User: The surface this minibinder covers is a patch of strands and neighbouring loops on the DUF1064 domain-containing protein from Ligilactobacillus pobuzihii.

The target sequence is: MLDGYRFDSQQEASFYRQFIRGKCQQVSVHRPIRIIEPYQLGGTDCKGHDYKPDFVVIDQSGRGHLIDVKNSFTGYGVKADARLRFALIQSTQNQPVEVVIPRKGWFWLKIMDTKKKFEPIKMTSLDYDIHDYIGQ

The starting binder, 89 residues long, is: GEEQVVTVRKSGGRFPFTLKDDDILPAMKVLRAMQKVVREVERSSSESDEPEKVTIRYRRRGNSYDIELDFYNKNGRKIDSRKITVKVQ

Predicted structure:
């Protein structure tokens, strides 16, 4: 437990400690985001569905980040259900999911599900505008 | 909701907006919408008339925010005004 949070992995705790703690306006850990509203299937009720990014962050410049921490970008590191959830949140809310792999003092950054391959980028902080990399 | 008024000066080529809301998701949506408006105003402004200060008046009304942004140049003259409504549910 760090700063009153319980992280699901050492990688999540590492990312928080290095790049979020004391460096952002606001953070929410494991905040559910509705991606599918409850709906009717004929006459029957069906459940809504949420996605929980590891972090939702507002950086010092007022930019929002949805962050998901992974061990690798391969299919073993990012499974099909995660990829589907990323596509759902990105398409319904027009907000990128920033998939990150923390290292010591820096992290890899990738946006999944782009048609043109997004080559991972080295970052040393969250002080960036993701739209400089994916367009407005 | 109660109207909030914030003035933000350009620093380091950016407007570091903040927004008072206990829920990070509404705040994030509003901040993104305001950044989009800033880019639109910057694109439409002349080199001699660039925005240097923004006064933001905002109020939450249920599941939306009403926002007015007033843009001023370095000499304090208002050069643009934009009104937006942002759904946050």
């Amino acid at each position: 437990m760090l700063d009153g949070y319980r992280f699901d992995s050492q990688q999540e705790a590492s990312f928080y400690r290095q790049f979020i703690r004391g460096k952002c306006q606001q953070v929410s850990v494991h905040r559910p985001i509705r991606i599918i509203e409850p709906y009717q299937l004929g006459g029957t009720d069906c459940k809504g569905h949420d996605y929980k990014p590891d972090f939702v962050v507002i950086d010092q410049s007022g930019r929002g980040h949805l962050i998901d921490v992974k061990n690798s970008f391969t299919g073993y590191g990012v499974k099909a259900d995660a990829r589907l959830r990323f596509a759902l949140i990105q398409s319904t809310q027009n907000q990128p999911v920033e998939v990150v792999i923390p290292r010591k003092g820096w992290f890899w950054l990738k946006i999944m599900d782009t048609k043109k391959k997004f080559e991972p980028i080295k970052m040393t902080s969250l002080d960036y505008d993701i739209h400089d990399y994916i367009g407005q | 909701g109660e109207e909030q008024v914030v003035t933000v000066r350009k620093s380091g080529g950016r407007f570091p907006f903040t927004l008072k809301d206990d829920d990070i998701l509404p705040a994030m949506k509003v901040l993104r919408a305001m950044q989009k408006v800033v880019r639109e105003v910057e694109r439409s402004s002349s080199e001699s008339d660039e925005p240097e200060k923004v006064t933001i008046r905002y109020r939450r009304r249920g599941n939306s925010y009403d926002i007015e942004l007033d843009f001023y140049n370095k000499n304090g003259r208002k050069i643009d005004s934009r009104k937006i409504t942002v759904k946050v549910q």

How does it sit there?

Advisor: Its first helix lies across the target's Val56 and Ile58, and the preceding loop reaches the target's Gln25 and Ser61. All structures and binding outcomes here are computed, not measured. Each candidate is built on the best design so far and compared with it, and only improvements carry forward.

User: After T18L/D22H, how well does this binder bind?

Advisor: Probably about as well as before. In the binder's loop, Leu18 rests against the target's Gln25 as threonine does, and the backbone of His22 gains a hydrogen bond to the target's Gln26, without evident benefit.

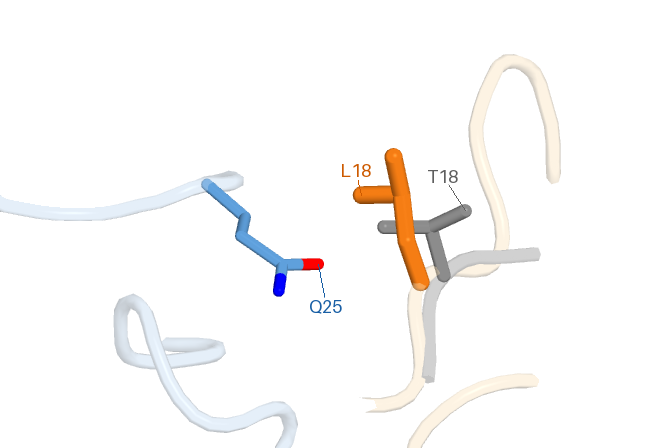
T18L beside the target's Gln25, with the old side chain gray, the new one orange and target residues blue. Here and below, any dashes link polar atoms that lie close in one sampled model; the discussion ignores those that don't recur across predictions.

User: Would R39Q strengthen how the binder grips the target?

Advisor: No, predicted binding stays roughly where it was. Glutamine keeps this helix position's hydrogen bond to the target's Gln136, though it packs less than arginine. The positive charge seems dispensable here.

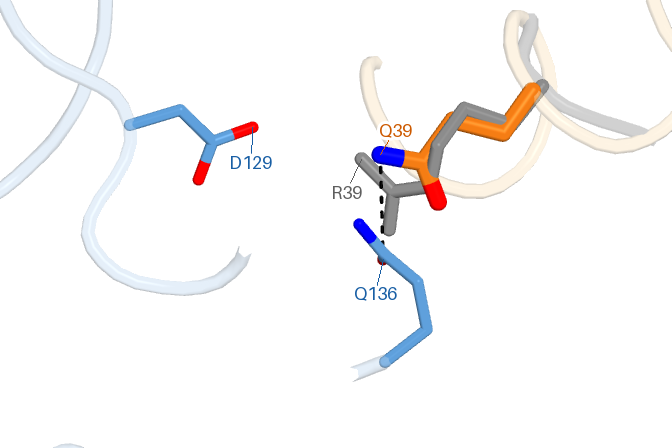
R39Q with the target's Asp129 and Gln136.

User: Could R32N boost the binder's affinity?

Advisor: Yes, a boost is predicted. The binder's Arg32 reaches out to the target's His131, whereas the shorter asparagine hydrogen-bonds to the target's Gly64 backbone and Gln95. Its compact amide, which can both donate and accept hydrogen bonds, appears to fit between these partners. R32N carries forward.

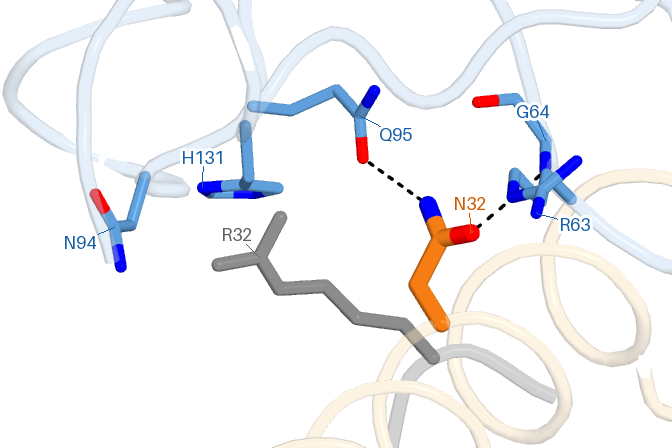
R32N with the target's Gly64, Gln95 and His131.

User: How does it bind after I24L/N32S?

Advisor: Probably much less well. The binder's Leu24 covers the same target residues as isoleucine, including Val56 and Ile58, but Ser32 loses both of asparagine's hydrogen bonds. Serine may be too short, although leucine's different shape could also contribute.

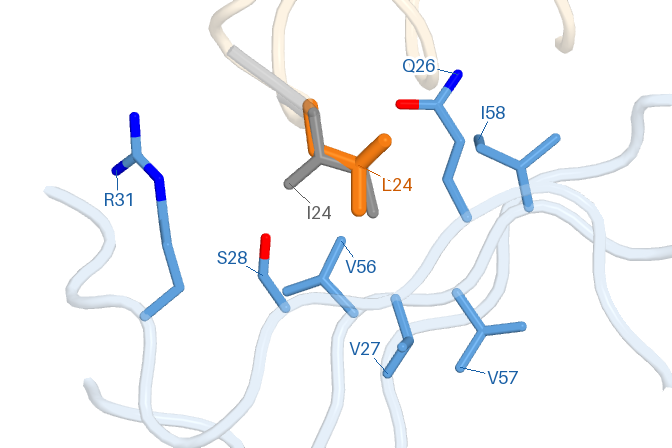
I24L among the target's Gln26, Ser28, Val56 and Ile58.

User: Would R14T/P16L/N32E strengthen the grip?

Advisor: No, the predicted grip is far weaker. In the binder's loop, Thr14 gives up arginine's salt bridge to the target's Asp127, while Leu16 touches the target's Ser61 as proline does. On the helix, Glu32 loses both hydrogen bonds, and its carboxylate cannot act as a donor. Either loss could matter.

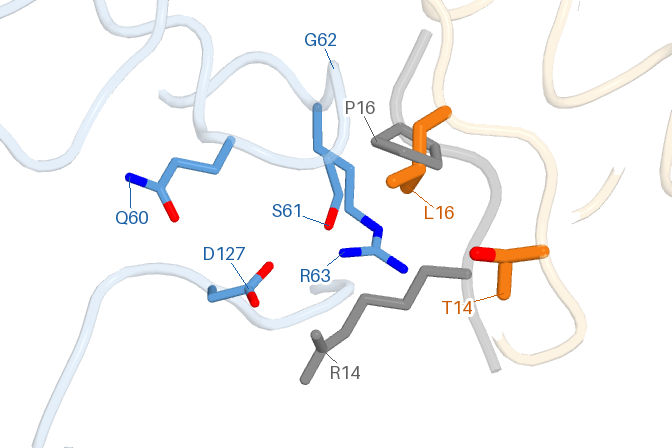
R14T/P16L near the target's Ser61, Arg63 and Asp127.

User: Could L25I/I56V raise affinity?

Advisor: Yes, it is expected to, and both substitutions carry forward. The binder's Ile25 meets the target's Arg31, Ile33 and Val56 just as leucine does, and binder position 56, in the second strand, has no lasting target contact either way. The contacts leave this gain unexplained.

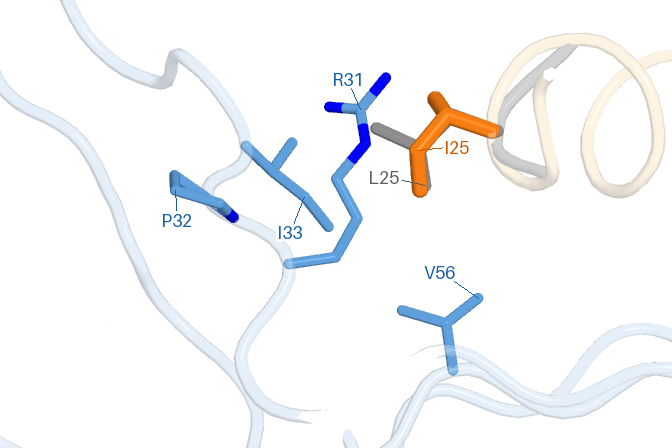
L25I against the target's Arg31, Ile33 and Val56.

User: What happens to binding after F17N/M28F/K29A?

Advisor: It probably falls sharply, and no reliable bound arrangement emerges. Beforehand, the binder's Phe17 backbone bonds to the target's Gln25, Lys29 is marginal, and Met28 nestles against the target's Ile58, Gly64, Leu66 and Gln95. A rigid ring might fit there less easily than flexible methionine, but the cause is uncertain.

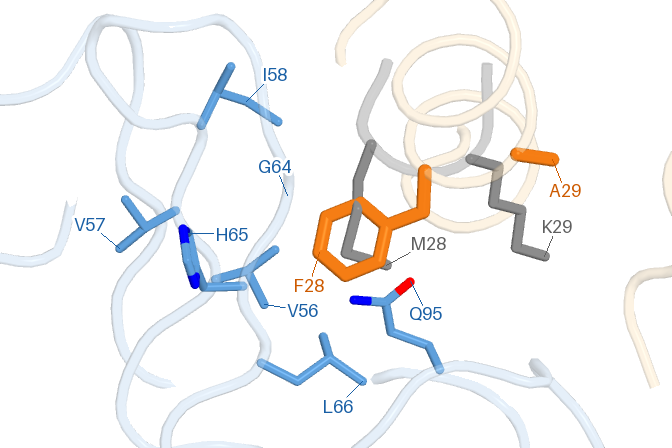
M28F/K29A with the target's Ile58, Gly64, Leu66 and Gln95.

User: Would I24V/M28F/L31M tighten the hold?

Advisor: No, the modelled hold is much weaker. On the binder's helix, the smaller Val24 loses the target's Val56, Phe28 trades the target's Ile58 for Val56 and His65, and Met31 keeps the target's Ile58 while adding Gly62. Contacts remain plentiful, so the trouble may be how these greasy shapes fit together.

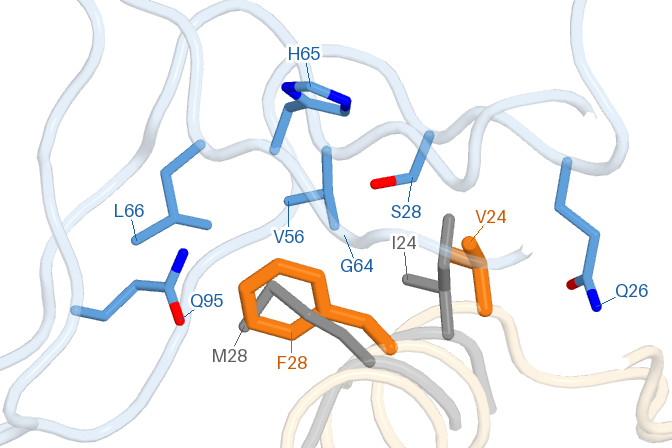
M28F/I24V with the target's Gln26, Val56, His65 and Leu66.

User: Could F17H/R39W boost affinity?

Advisor: No, a large drop is predicted. The binder's His17 keeps the backbone bond to the target's Gln25 and adds one to Ser61. In the best design so far, Arg39 forms a salt bridge with the target's Asp129, touches His131 and hydrogen-bonds to Gln136. Tryptophan only leans on Gln136, perhaps suiting this polar edge poorly, though His17 may share responsibility.

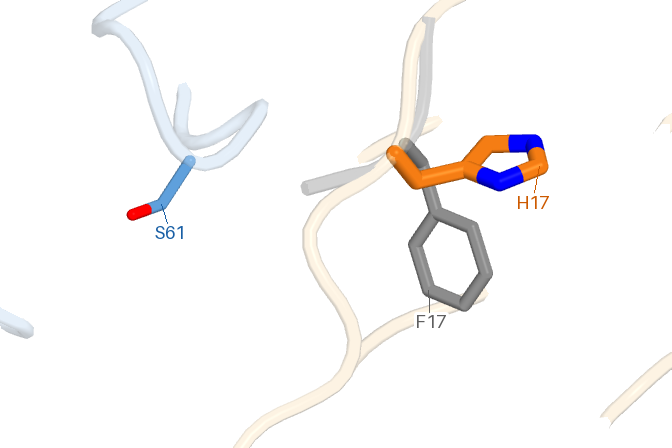
F17H beside the target's Ser61.

User: After I25P/N32Q, how well does it bind?

Advisor: Probably far less well, with no dependable placement on the target. Proline lacks the backbone NH a helix uses, so it may distort the stretch where the binder's Ile25 meets the target's Ile33 and Val56. Glutamine also lengthens the amide that bonds to the target's Gly64 and Gln95.

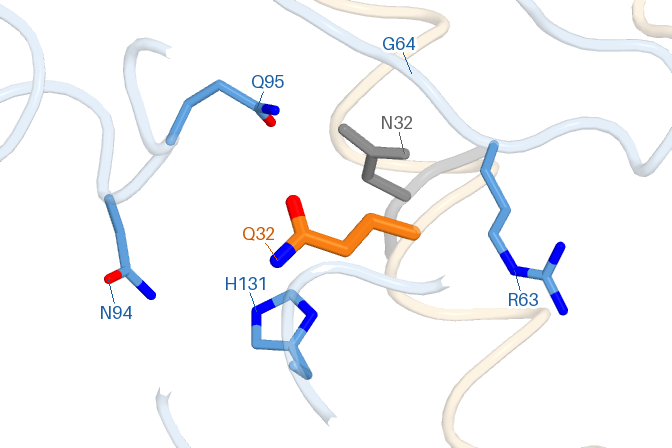
N32Q with the target's Gly64, Asn94 and Gln95.

User: Would I25L/M28L strengthen the grip?

Advisor: No, the predicted grip barely changes. The binder's Leu25 keeps isoleucine's partners, while Leu28 exchanges the target's Ile58 for His65 and retains Gly64, Leu66 and Gln95. Both sites seem to accept similarly sized aliphatic side chains, at least together.

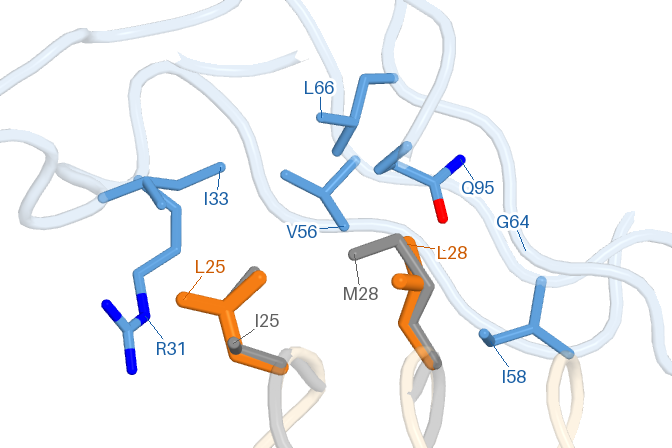
M28L/I25L with the target's Ile33, Val56, Ile58 and Leu66.

User: Could P26N/L31G/Q35H increase affinity?

Advisor: Yes, an increase is predicted, and all three carry forward. Binder position 26 stays off the interface, though removing proline may ease the helix. Gly31 gives up leucine's contact with the target's Ile58, which the binder's Ala27 now touches. His35 keeps glutamine's bond to the target's Ser61 backbone, drops the one to Gly62, and packs against Ser61 and Arg63. The binder's Phe17 also gains a backbone bond to that serine. The helix may settle closer, but no single substitution can be credited.

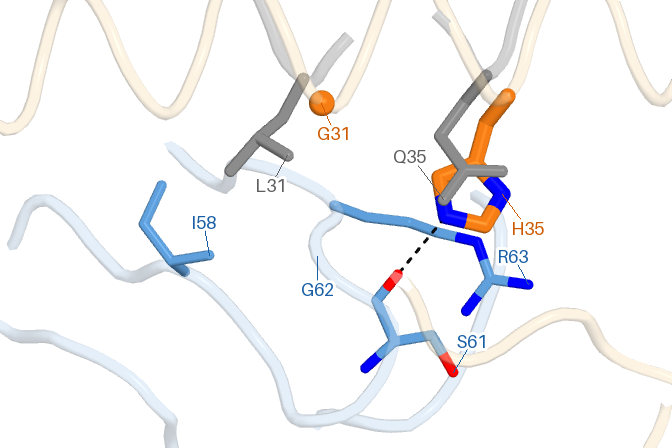
Q35H/L31G with the target's Ile58, Ser61, Gly62 and Arg63.

User: How well does it bind after N32R/H35R?

Advisor: Probably much worse. The binder's Arg32 abandons the target's Gly64 and Gln95 for Gln93 and Asn94. Arg35 shifts its backbone partner from the target's Ser61 to Gly62 and brings positive charge beside Arg63. Excess length and repulsion are both plausible costs.

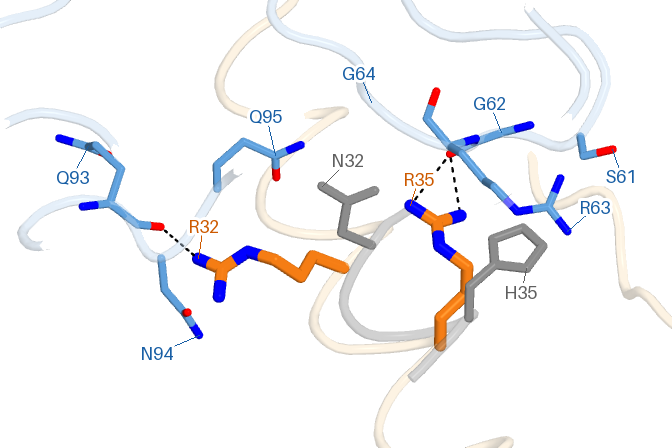
H35R/N32R with the target's Ser61, Arg63, Gly64 and Gln93.

User: Would F17D/I25V improve the hold?

Advisor: No, it is predicted to weaken greatly. The binder's Asp17 loses the backbone bonds to the target's Gln25 and Ser61, and nearby Arg14 loses its salt bridge, suggesting a displaced loop. The shorter Val25 also no longer reaches the target's Val56.

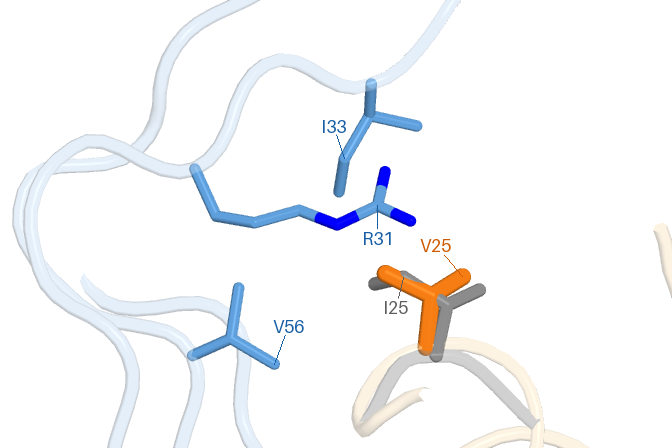
I25V with the target's Arg31, Ile33 and Val56.

User: Could F15I/F17Y/I25Q boost affinity?

Advisor: No, computed affinity falls steeply. The binder's Ile15 gains a backbone bond to the target's Ser61, but Tyr17 loses its own, and Arg14 loses its salt bridge. The binder's Gln25 hydrogen-bonds to the target's Arg31 while leaving Ile33 and Val56, probably a poor exchange for hydrophobic packing.

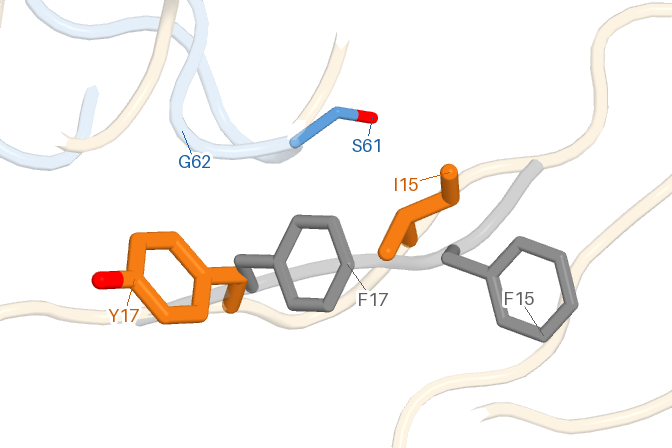
F17Y/F15I near the target's Ser61 and Gly62.

User: After F17Q/D21L/R43Q, how does it bind?

Advisor: Probably far more weakly. The binder's Gln17 keeps its backbone bond to the target's Gln25 but loses Ser61. Binder positions 21 and 43 give up only glancing contacts with the target's Gln26 and Gln136, respectively. That makes Phe17's replacement a suspect, though it is not isolated.

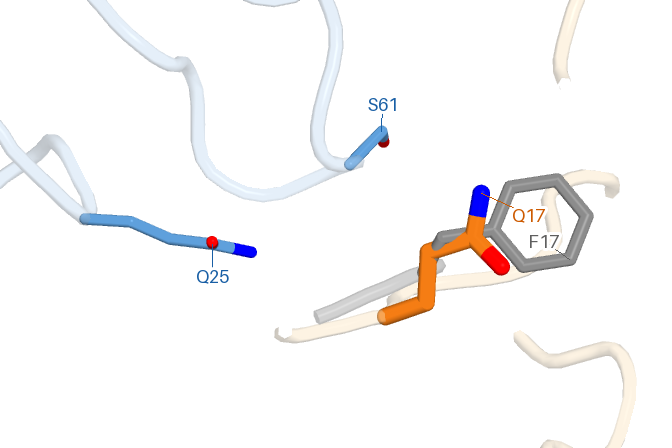
F17Q with the target's Gln25 and Ser61.

User: Would N32Q/H35N strengthen the grip?

Advisor: No, the modelled grip weakens markedly. The binder's Gln32 has asparagine's amide but makes neither hydrogen bond, suggesting that one extra carbon misplaces it. Asn35 still bonds to the target's Ser61 backbone but lacks histidine's packing against Ser61 and Arg63.

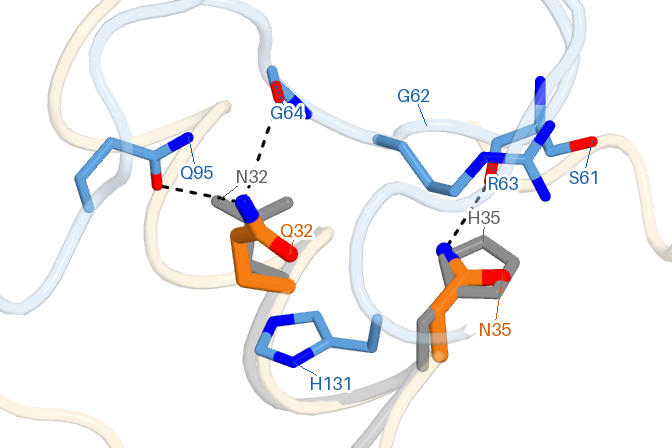
N32Q/H35N with the target's Ser61, Arg63, Gly64 and Gln95.

User: Could F17L/R39Y raise affinity?

Advisor: No, a large reduction is expected. The binder's Leu17 preserves both backbone bonds, while Tyr39 merely rests on the target's Gln136, losing arginine's salt bridge, hydrogen bond and His131 contact. Since glutamine is tolerated there in the starting design, lost charge may not be the whole explanation. Phe17's ring may also help shape the binder's loop.

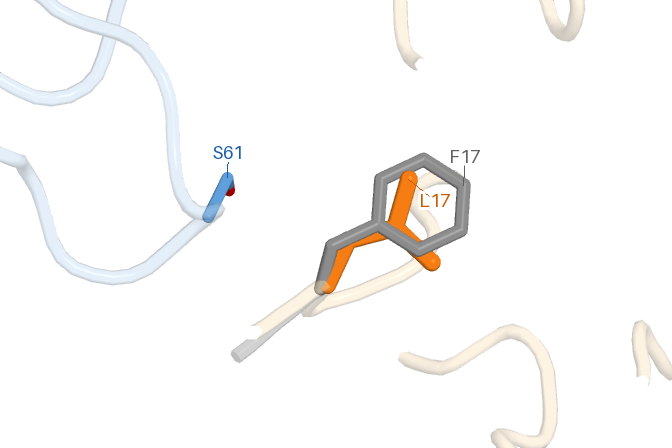
F17L beside the target's Ser61.

User: After D21S, how well does the binder bind?

Advisor: Probably about as well as before. Serine, like aspartate, only brushes the target's Gln26. The binder's loop gains backbone bonds to the target's Gln25 and Gly62 without a clear benefit, so the best design so far stands.

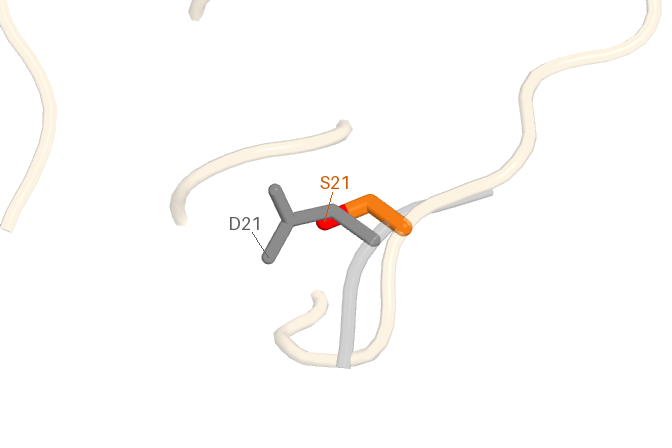
D21S, with no target residue near enough to be drawn.

User: Which design is best overall?

Advisor: The one carrying L25I/P26N/L31G/R32N/Q35H/I56V. It is predicted to bind far better than the start, with a confidently modelled interface.

Its sequence is: GEEQVVTVRKSGGRFPFTLKDDDIINAMKVGNAMHKVVREVERSSSESDEPEKVTVRYRRRGNSYDIELDFYNKNGRKIDSRKITVKVQ

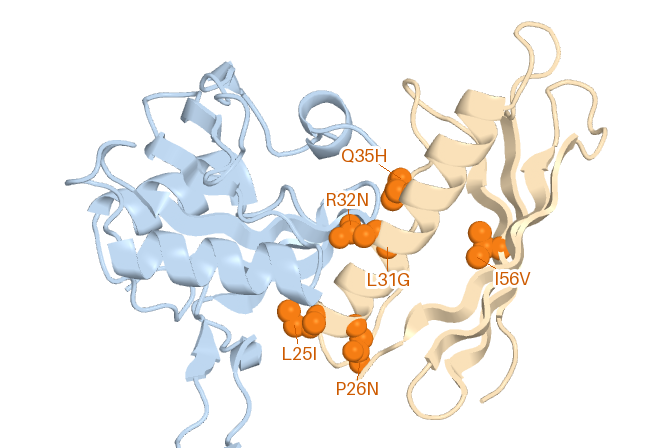
The final complex, with the target pale blue, the binder pale orange and side chains that differ from the start as orange spheres.

User: What does this target want from a binder?

Advisor: The predictions favor an aliphatic helix face over the target's Ile33, Val56, Ile58 and Leu66: isoleucine at binder position 24, isoleucine or leucine at 25, and methionine or leucine at 28. Small Ala27 and Gly31 accompany these in the best design.

Beside that patch, they favor precisely sized polar groups. The clearest is the binder's Asn32, linking the target's Gly64 backbone and Gln95, while His35 fits against the target's Ser61 and Arg63. At the edges, the binder's Arg14, Asp23 and Arg39 pair with the target's Asp127, Arg31 and Asp129, respectively, though glutamine at 39 seems tolerable. The binder's Phe17 is worth keeping, since every candidate replacing it fares far worse, even when its backbone bonds survive.

The predictions discourage proline, valine or glutamine at binder position 25, phenylalanine at 28, departures from asparagine at 32, arginine at 35 and large aromatics at 39. These warnings, like the case for Phe17, rest mostly on combined substitutions, so each is an inference.